# Tuning a minibinder against a bacterial SCP2 domain-containing protein

The target, a bacterial SCP2 domain-containing protein or one domain of it: MNKDDLAAKLKEMYPEITQHDLSLELEFKADKDYWVVKLSKGDHLMHTLLDQKDATACIEGTQCVYLGVQIGQFVKNFEYYA

The starting binder, 75 residues long: RSRSEQVAINAINQVRPGASAERVAKVFRAAGVDLRELRRDAREQVDIFKDAGLLDDETERRARRTFREAFRILQ

Modelled complex:
């Protein structure tokens, strides 16, 4: 799976990313076998980790990792701590 | 990643903007995961984030202090 396919799938599964104008960046850490998922808006930043098994399950099914909760908290936090 | 690991990662991302130990303790209690496992995973995920360059020194210190206090609240 490449970066562009994963980014497109994440935005499809979590429309909040586009709805809140979040920047999504992905980096695969080949030596660790996971993706670093970075979401940002202005000075606000969060990271999460998506191992290869979770990434594969996301592409092949309707269930992506615990990311939806993390995105919701991120949006609430930067509005709260703005 | 296990549910416990994901809860730990979420808490790191809440400490970054300034979540208190009381807020983190409430999140940990509500998560419904084994607190011994979560305590271990919380320490490990901070280590992983720091080693990956995702936390500066100040945020790392705040996270470790906040987690220590949160688990004290949960005792």
């Amino acid at each position: 799976m490449n970066k562009d396919d994963l980014a497109a799938k994440l935005k499809e599964m979590y429309p909040e990313i586009t709805q809140h104008d979040l920047s999504l960046e992905l980096e695969f850490k080949a030596d660790k076998d996971y993706w670093v998922v970075k979401l940002s808006k202005g000075d606000h930043l969060m990271h999460t980790l998506l191992d290869q098994k979770d990434a594969t399950a996301c592409i092949e099914g309707t269930q992506c990792v615990y990311l939806g909760v993390q995105i919701g908290q991120f949006v609430k936090n930067f509005e709260y701590y703005a | 990643r296990s549910r416990s690991e994901q809860v730990a990662i979420n808490a790191i991302n809440q400490v970054r903007p300034g979540a208190s130990a009381e807020r983190v303790a409430k999140v940990f209690r509500a998560a419904g995961v084994d607190l011994r496992e979560l305590r271990r995973d919380a320490r490990e995920q901070v280590d992983i984030f720091k080693d990956a360059g995702l936390l500066d020194d100040e945020t790392e210190r705040r996270a470790r202090r906040t987690f220590r206090e949160a688990f004290r609240i949960l005792q």

The site combined target strands, carrying V36 and L45 through L49, with helices carrying D54, Y66 and Q70. The binder's first helix reached both parts, while its third helix and the following loop rested on the strands. All structures and outcomes here were computed, not measured.

Each trial altered the best design so far, called the parent, and its changes were carried forward only if the variant ranked higher.

## Trial 1

The changes were Q to E at position 45 and I to M at position 48, in the binder's third helix. Both old residues grazed target L49, and I48 also brushed target Y34. Predicted affinity decreased. M48 settled against L49, but E45 found no steady partner. Neither change could be blamed separately.

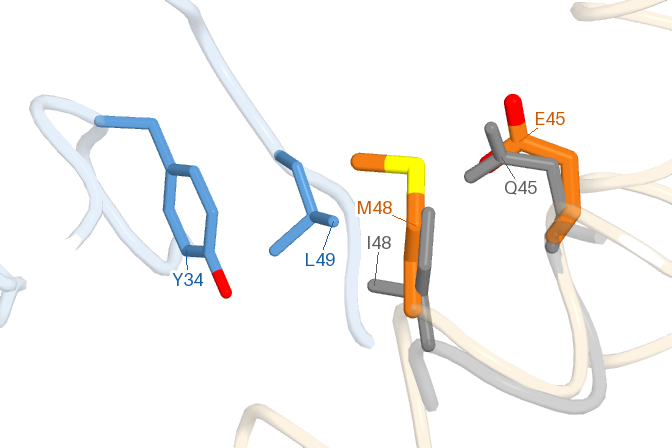
Q to E at position 45 and I to M at position 48 near target Y34 and L49, with old side chains gray, new ones orange and target residues blue. Dashes in these pictures mark polar contacts in a single prediction; only those that persist from model to model count as bonds in the text.

## Trial 2

R to K at position 1 came with Q to R at position 14. Binder R1 lay against target L49, its backbone hydrogen-bonded to D54, while Q14 skimmed target Q73 and N77. The variant ranked lower. K1 kept the backbone bond but left L49, a loss that may have outweighed the new hydrogen bond from R14 to Q73.

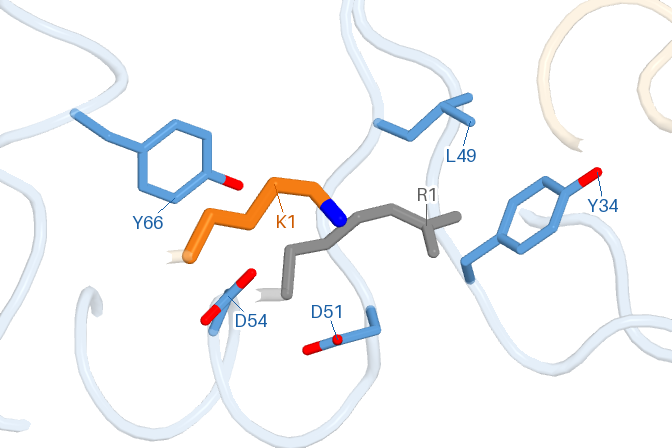
R to K at position 1, with target L49, D51 and D54.

## Trial 3

The first helix received R to F at position 16 and P to M at position 17. R16 had leaned on target L45 and hydrogen-bonded to H47, and P17 had touched target Y81. The modelled interface deteriorated sharply, leaving no reliable placement for the binder. Phenylalanine cannot reproduce arginine's hydrogen bond, which may have contributed.

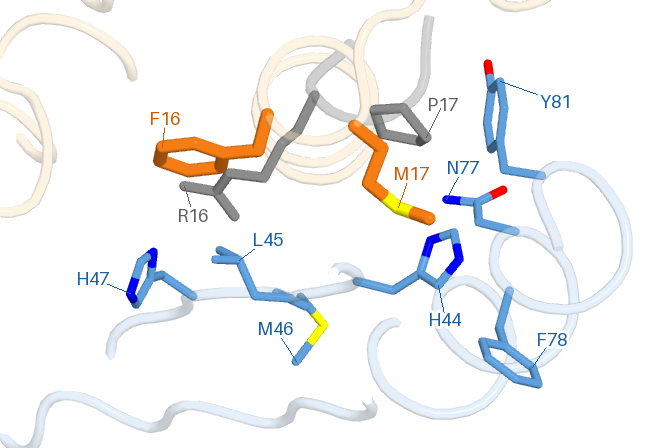
R to F at position 16 and P to M at position 17, with target L45, H47 and Y81.

## Trial 4

R to I at position 16 accompanied P to M at position 17, replacing the same partners of target L45, H47 and Y81. By the model, this variant was far less likely to bind, and its position on the target was uncertain. Isoleucine lacks arginine's reach and polar tip, but the methionine shared with trial 3 could also have been responsible.

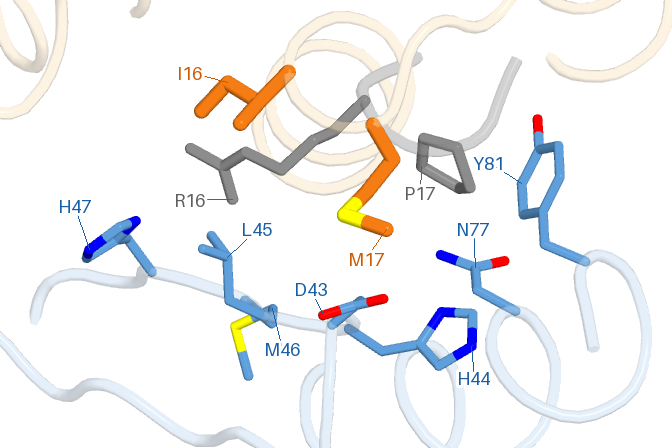
R to I at position 16 and P to M at position 17, with target L45, H47 and Y81.

## Trial 5

P to Y at position 17 was paired with F to W at position 49. Binder P17 had met target Y81, and binder F49 had nestled against target H47 and L49. Predicted affinity decreased steeply. No dependable complex emerged, so crowding by either larger side chain remained only a guess.

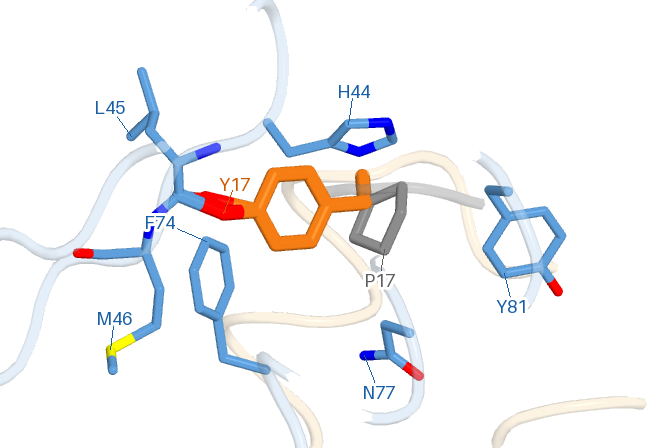
P to Y at position 17, with target F74, N77 and Y81.

## Trial 6

The lone change was L to V at position 54, in a binder loop where leucine touched target V36 and H47. The modelled interface deteriorated. V54 reached only H47, suggesting that valine was too short to span both residues. A new salt bridge between binder D51 and target K32 did not make up the difference.

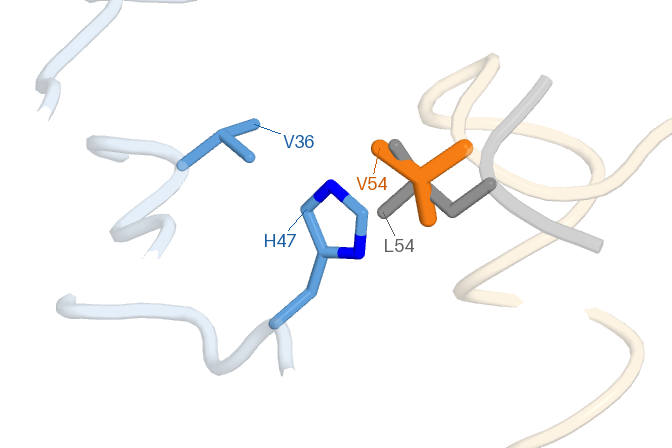
L to V at position 54, with target V36 and H47.

## Trial 7

This trial combined Q to E at position 6 with F to Y at position 49. Q6 had rested on target Y66 and hydrogen-bonded to Q70, while F49 had covered target H47 and L49. The design ranked far lower and could not be placed with confidence. A negative charge near target D54, or a hydroxyl forced into a packed patch, might have been costly.

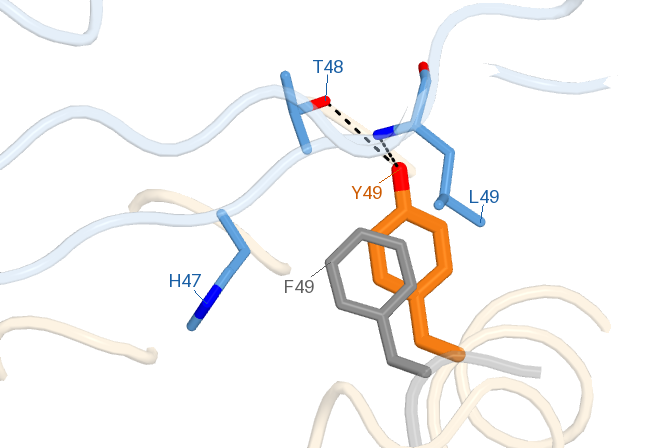
F to Y at position 49, with target H47, T48 and L49.

## Trial 8

Q to Y at position 6 came with P to H at position 17. The glutamine had contacted target Y66 and Q70, and the proline target Y81. Predicted affinity increased, and this variant became the parent.

Y6 stayed against Y66 and hydrogen-bonded to target D54. H17 packed against target F74 and N77, with hydrogen bonds to N77 and the L45 backbone. Elsewhere, binder R1 gained a salt bridge to target D51, and binder I9 reached target L49. Rings that both pack and hydrogen-bond plausibly suited this mix of aromatic and polar neighbors, though neither change could be credited alone.

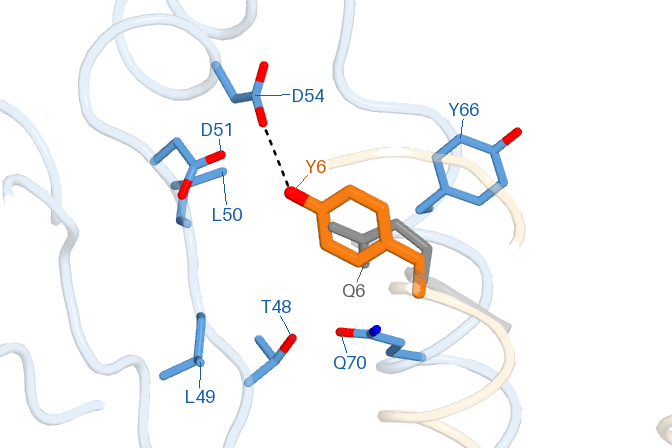
Q to Y at position 6, with target D54, Y66 and Q70.

## Trial 9

N to E at position 10 replaced a residue that only brushed target Q70 and Q73. The ranking held about level, so the parent stayed. E10 hydrogen-bonded to target N77 and binder Y6 met Q70, but target Y66 lost its packing with binder R3 and Y6, as did target F74 with H17. The gains and losses may have cancelled.

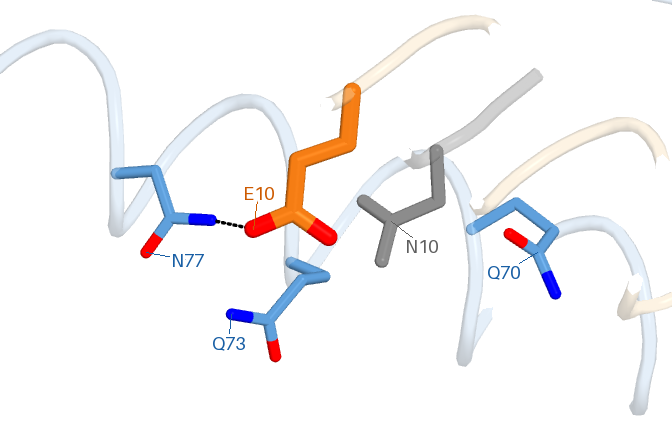
N to E at position 10, with target Q70, Q73 and N77.

## Trial 10

R to G at position 16 replaced the side chain that contacted target L45 and H47. The modelled interface deteriorated severely, with no trustworthy bound arrangement. This single change showed that R16 mattered to the prediction, probably through its packing and hydrogen bond, although glycine may also have loosened the helix.

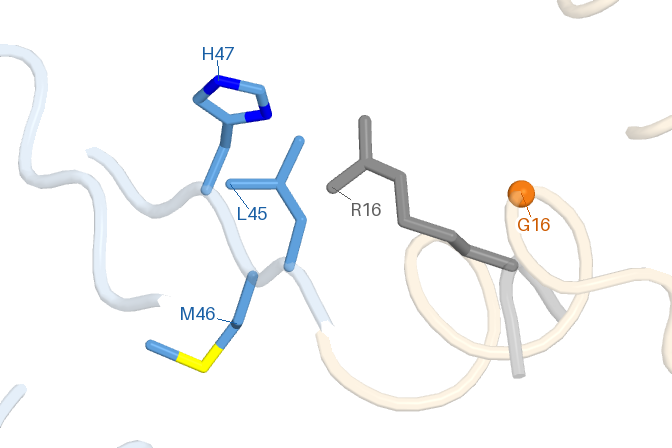
R to G at position 16, with target L45, M46 and H47.

## Trial 11

The changes were R to K at position 1 and R to K at position 16. R1 had engaged target L49, D51 and D54, and R16 target L45 and H47. The variant ranked far lower. K1 retained its partners, whereas K16 kept the H47 hydrogen bond but lost L45. Binder I9 also left target L49, and H17 left target N77. Preserving positive charge was apparently insufficient, perhaps because lysine lacks arginine's broad, flat tip.

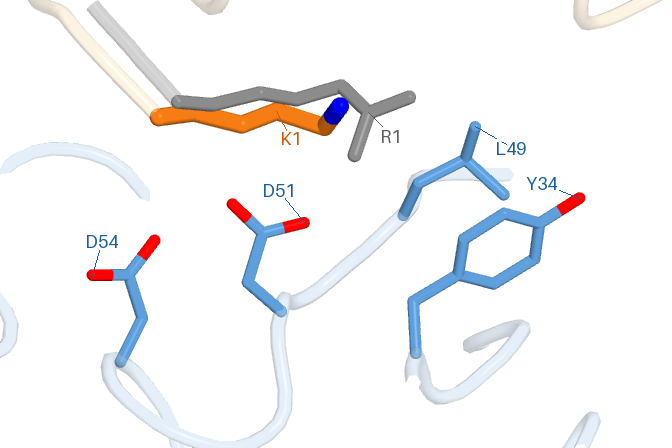
R to K at position 1, with target Y34, L49, D51 and D54.

## Trial 12

T to I at position 66 altered a residue in the binder's fourth helix with no lasting target contact. Predicted affinity was essentially unchanged, and the parent remained. Isoleucine found no partner either, presumably because it lay too far from the interface.

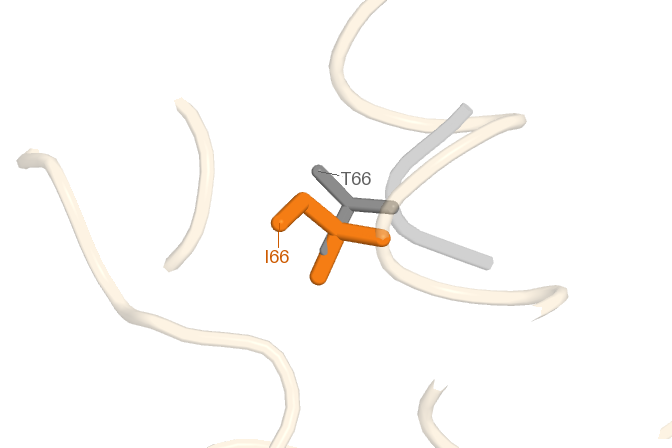
T to I at position 66, with no target residue near enough to draw.

## Trial 13

I to V at position 9 changed a first-helix residue resting on target T48 and L49. The model judged this design much less likely to bind. V9 retained only T48. Binder Y6 gained packing with target Q70 but lost its bond to D54, and R1 lost its salt bridge and backbone bond to target D51. Isoleucine's extra carbon may have helped seat the helix so that those polar contacts could form.

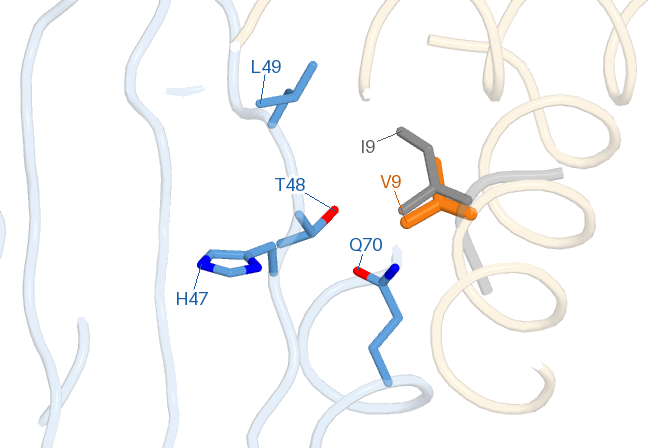
I to V at position 9, with target T48, L49 and Q70.

## Trial 14

Y to R at position 6 replaced the ring that lay against target Y66 and hydrogen-bonded to D54. Predicted affinity decreased greatly, and the binder's placement became uncertain. Although arginine could in principle pair with D54, this spot seemed to prefer tyrosine's neutral, rigid ring.

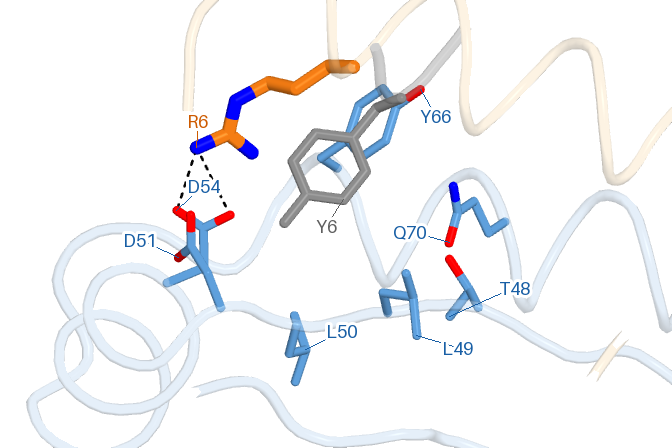
Y to R at position 6, with target D51, D54 and Y66.

## Trial 15

The third helix received I to E at position 48 and A to E at position 52. Both old residues had grazed target Y34, and I48 also L49. The modelled interface improved, giving a new parent.

Both glutamates formed salt bridges with target K32, and both packed against and hydrogen-bonded to Y34. E48 also rested on target L49, while E52 added packing and a salt bridge with target K29. The acids likely complemented the lysines and tyrosine hydroxyl at this previously underused edge.

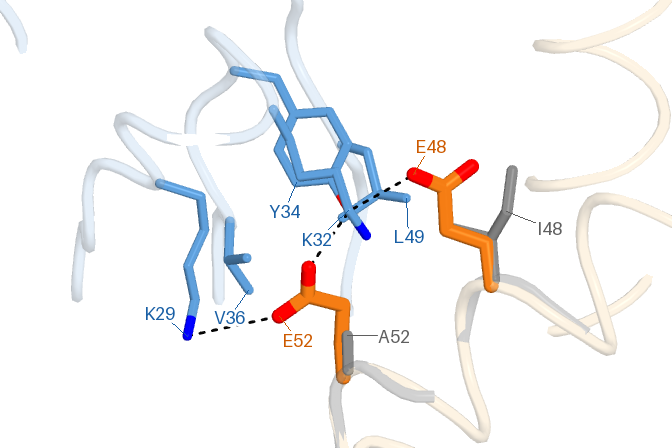
I to E at position 48 and A to E at position 52, with target K29, K32, Y34 and L49.

## Trial 16

R to E at position 3 accompanied E to D at position 48. R3 had packed against and hydrogen-bonded to target Y66, while E48 had engaged target K32, Y34 and L49. The variant ranked about even with the parent and was set aside.

E3 kept only the packing, and the shorter D48 merely skimmed L49. Binder R1 gained packing with target Y34 and D51, while H17 lost its bond to target N77. Either the E48 contacts were dispensable or other shifts masked their loss.

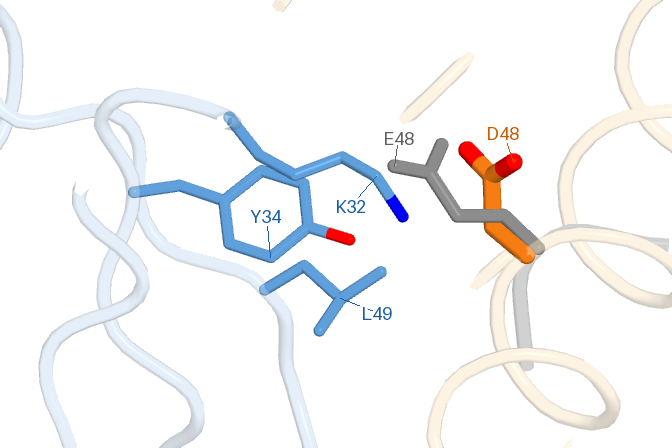
E to D at position 48, with target K32, Y34 and L49.

## Trial 17

N to E at position 10 was tried on the current parent, where asparagine still only brushed target Q70 and Q73. Predicted affinity increased, and the change was carried forward. E10 made just glancing contact with target V69 and Q73, which did not explain the gain. The same change had been neutral in trial 9, so its value apparently depended on the rest of the sequence.

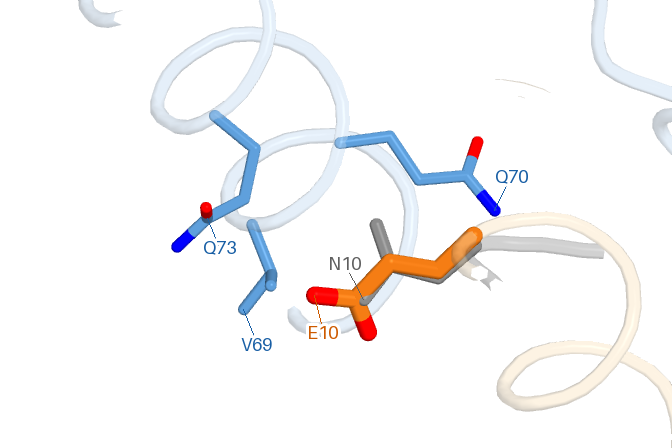
N to E at position 10, with target V69, Q70 and Q73.

## Trial 18

N to Y at position 13 came with Q to H at position 14. N13 had sat against target M46 and hydrogen-bonded to the H47 backbone, while Q14 had grazed target Q73. The design ranked far lower, with no convincing complex. Bulky tyrosine probably could not copy asparagine's close fit to the strand, though histidine may have contributed.

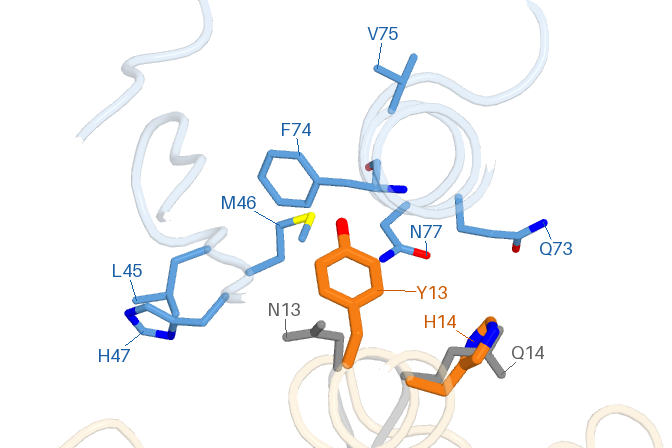
N to Y at position 13 and Q to H at position 14, overlaid on the parent's pose, with target M46, H47 and Q73.

## Trial 19

Y to G at position 6 was combined with R to L at position 16. Y6 had contacted target D54 and Y66, and R16 target L45 and H47. By the model, binding became far less likely, and no reliable pose remained. The first helix had probably lost a support near each end, consistent with trials 10 and 14.

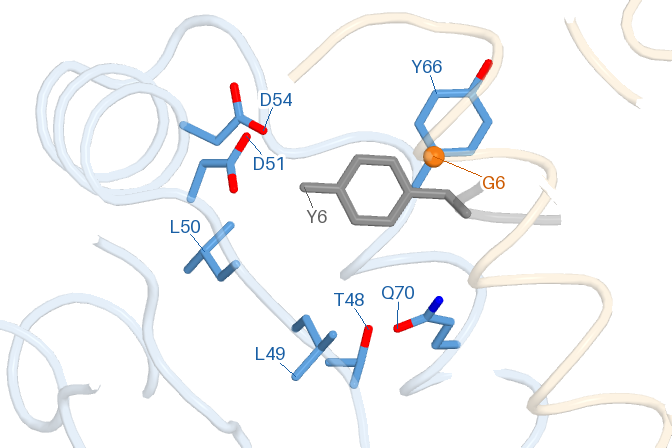
Y to G at position 6, with target D54, Y66 and Q70.

## The resulting design

The best design came from trial 17: RSRSEYVAIEAINQVRHGASAERVAKVFRAAGVDLRELRRDAREQVDEFKDEGLLDDETERRARRTFREAFRILQ

It carried Q to Y at position 6, N to E at position 10, P to H at position 17, I to E at position 48 and A to E at position 52. It ranked far higher than the start, and its interface was predicted with confidence.

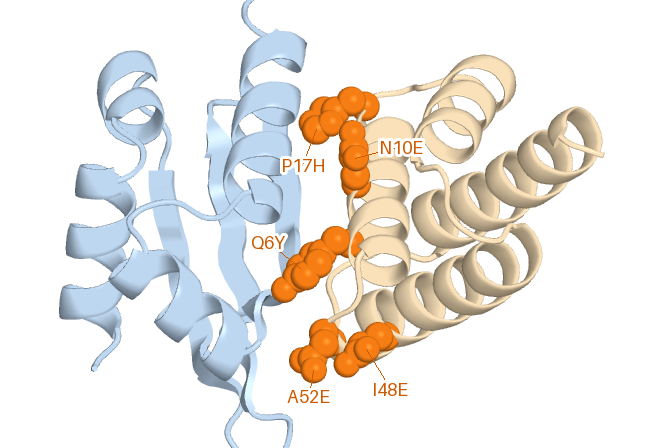
The final complex, with the target pale blue, the binder pale orange and side chains that differ from the start as orange spheres.

## What this target wants from a binder

The predictions favored a first helix that combined packing with hydrogen bonds. Single changes gave the clearest support for tyrosine at position 6 beside target D54 and Y66, isoleucine at 9 against T48, and arginine at 16 across L45 and H47. In the loop, leucine at 54 spanned target V36 and H47. Glutamate at 10 helped only in the later parent, for unclear reasons.

Paired changes supported, less directly, histidine at 17 beside target F74 and N77, and glutamates at 48 and 52 facing target K29, K32 and Y34. The best model also retained binder R1 by target D51 and D54, the compact N13 by the strand backbone, and the nonpolar F49 on target H47 and L49.

The predictions argued against shortening the hydrophobic side chains at 9 and 54, putting arginine at 6, and, more tentatively, enlarging 13 or 49. Every variant that replaced R16 ranked far lower, even the one that kept its charge.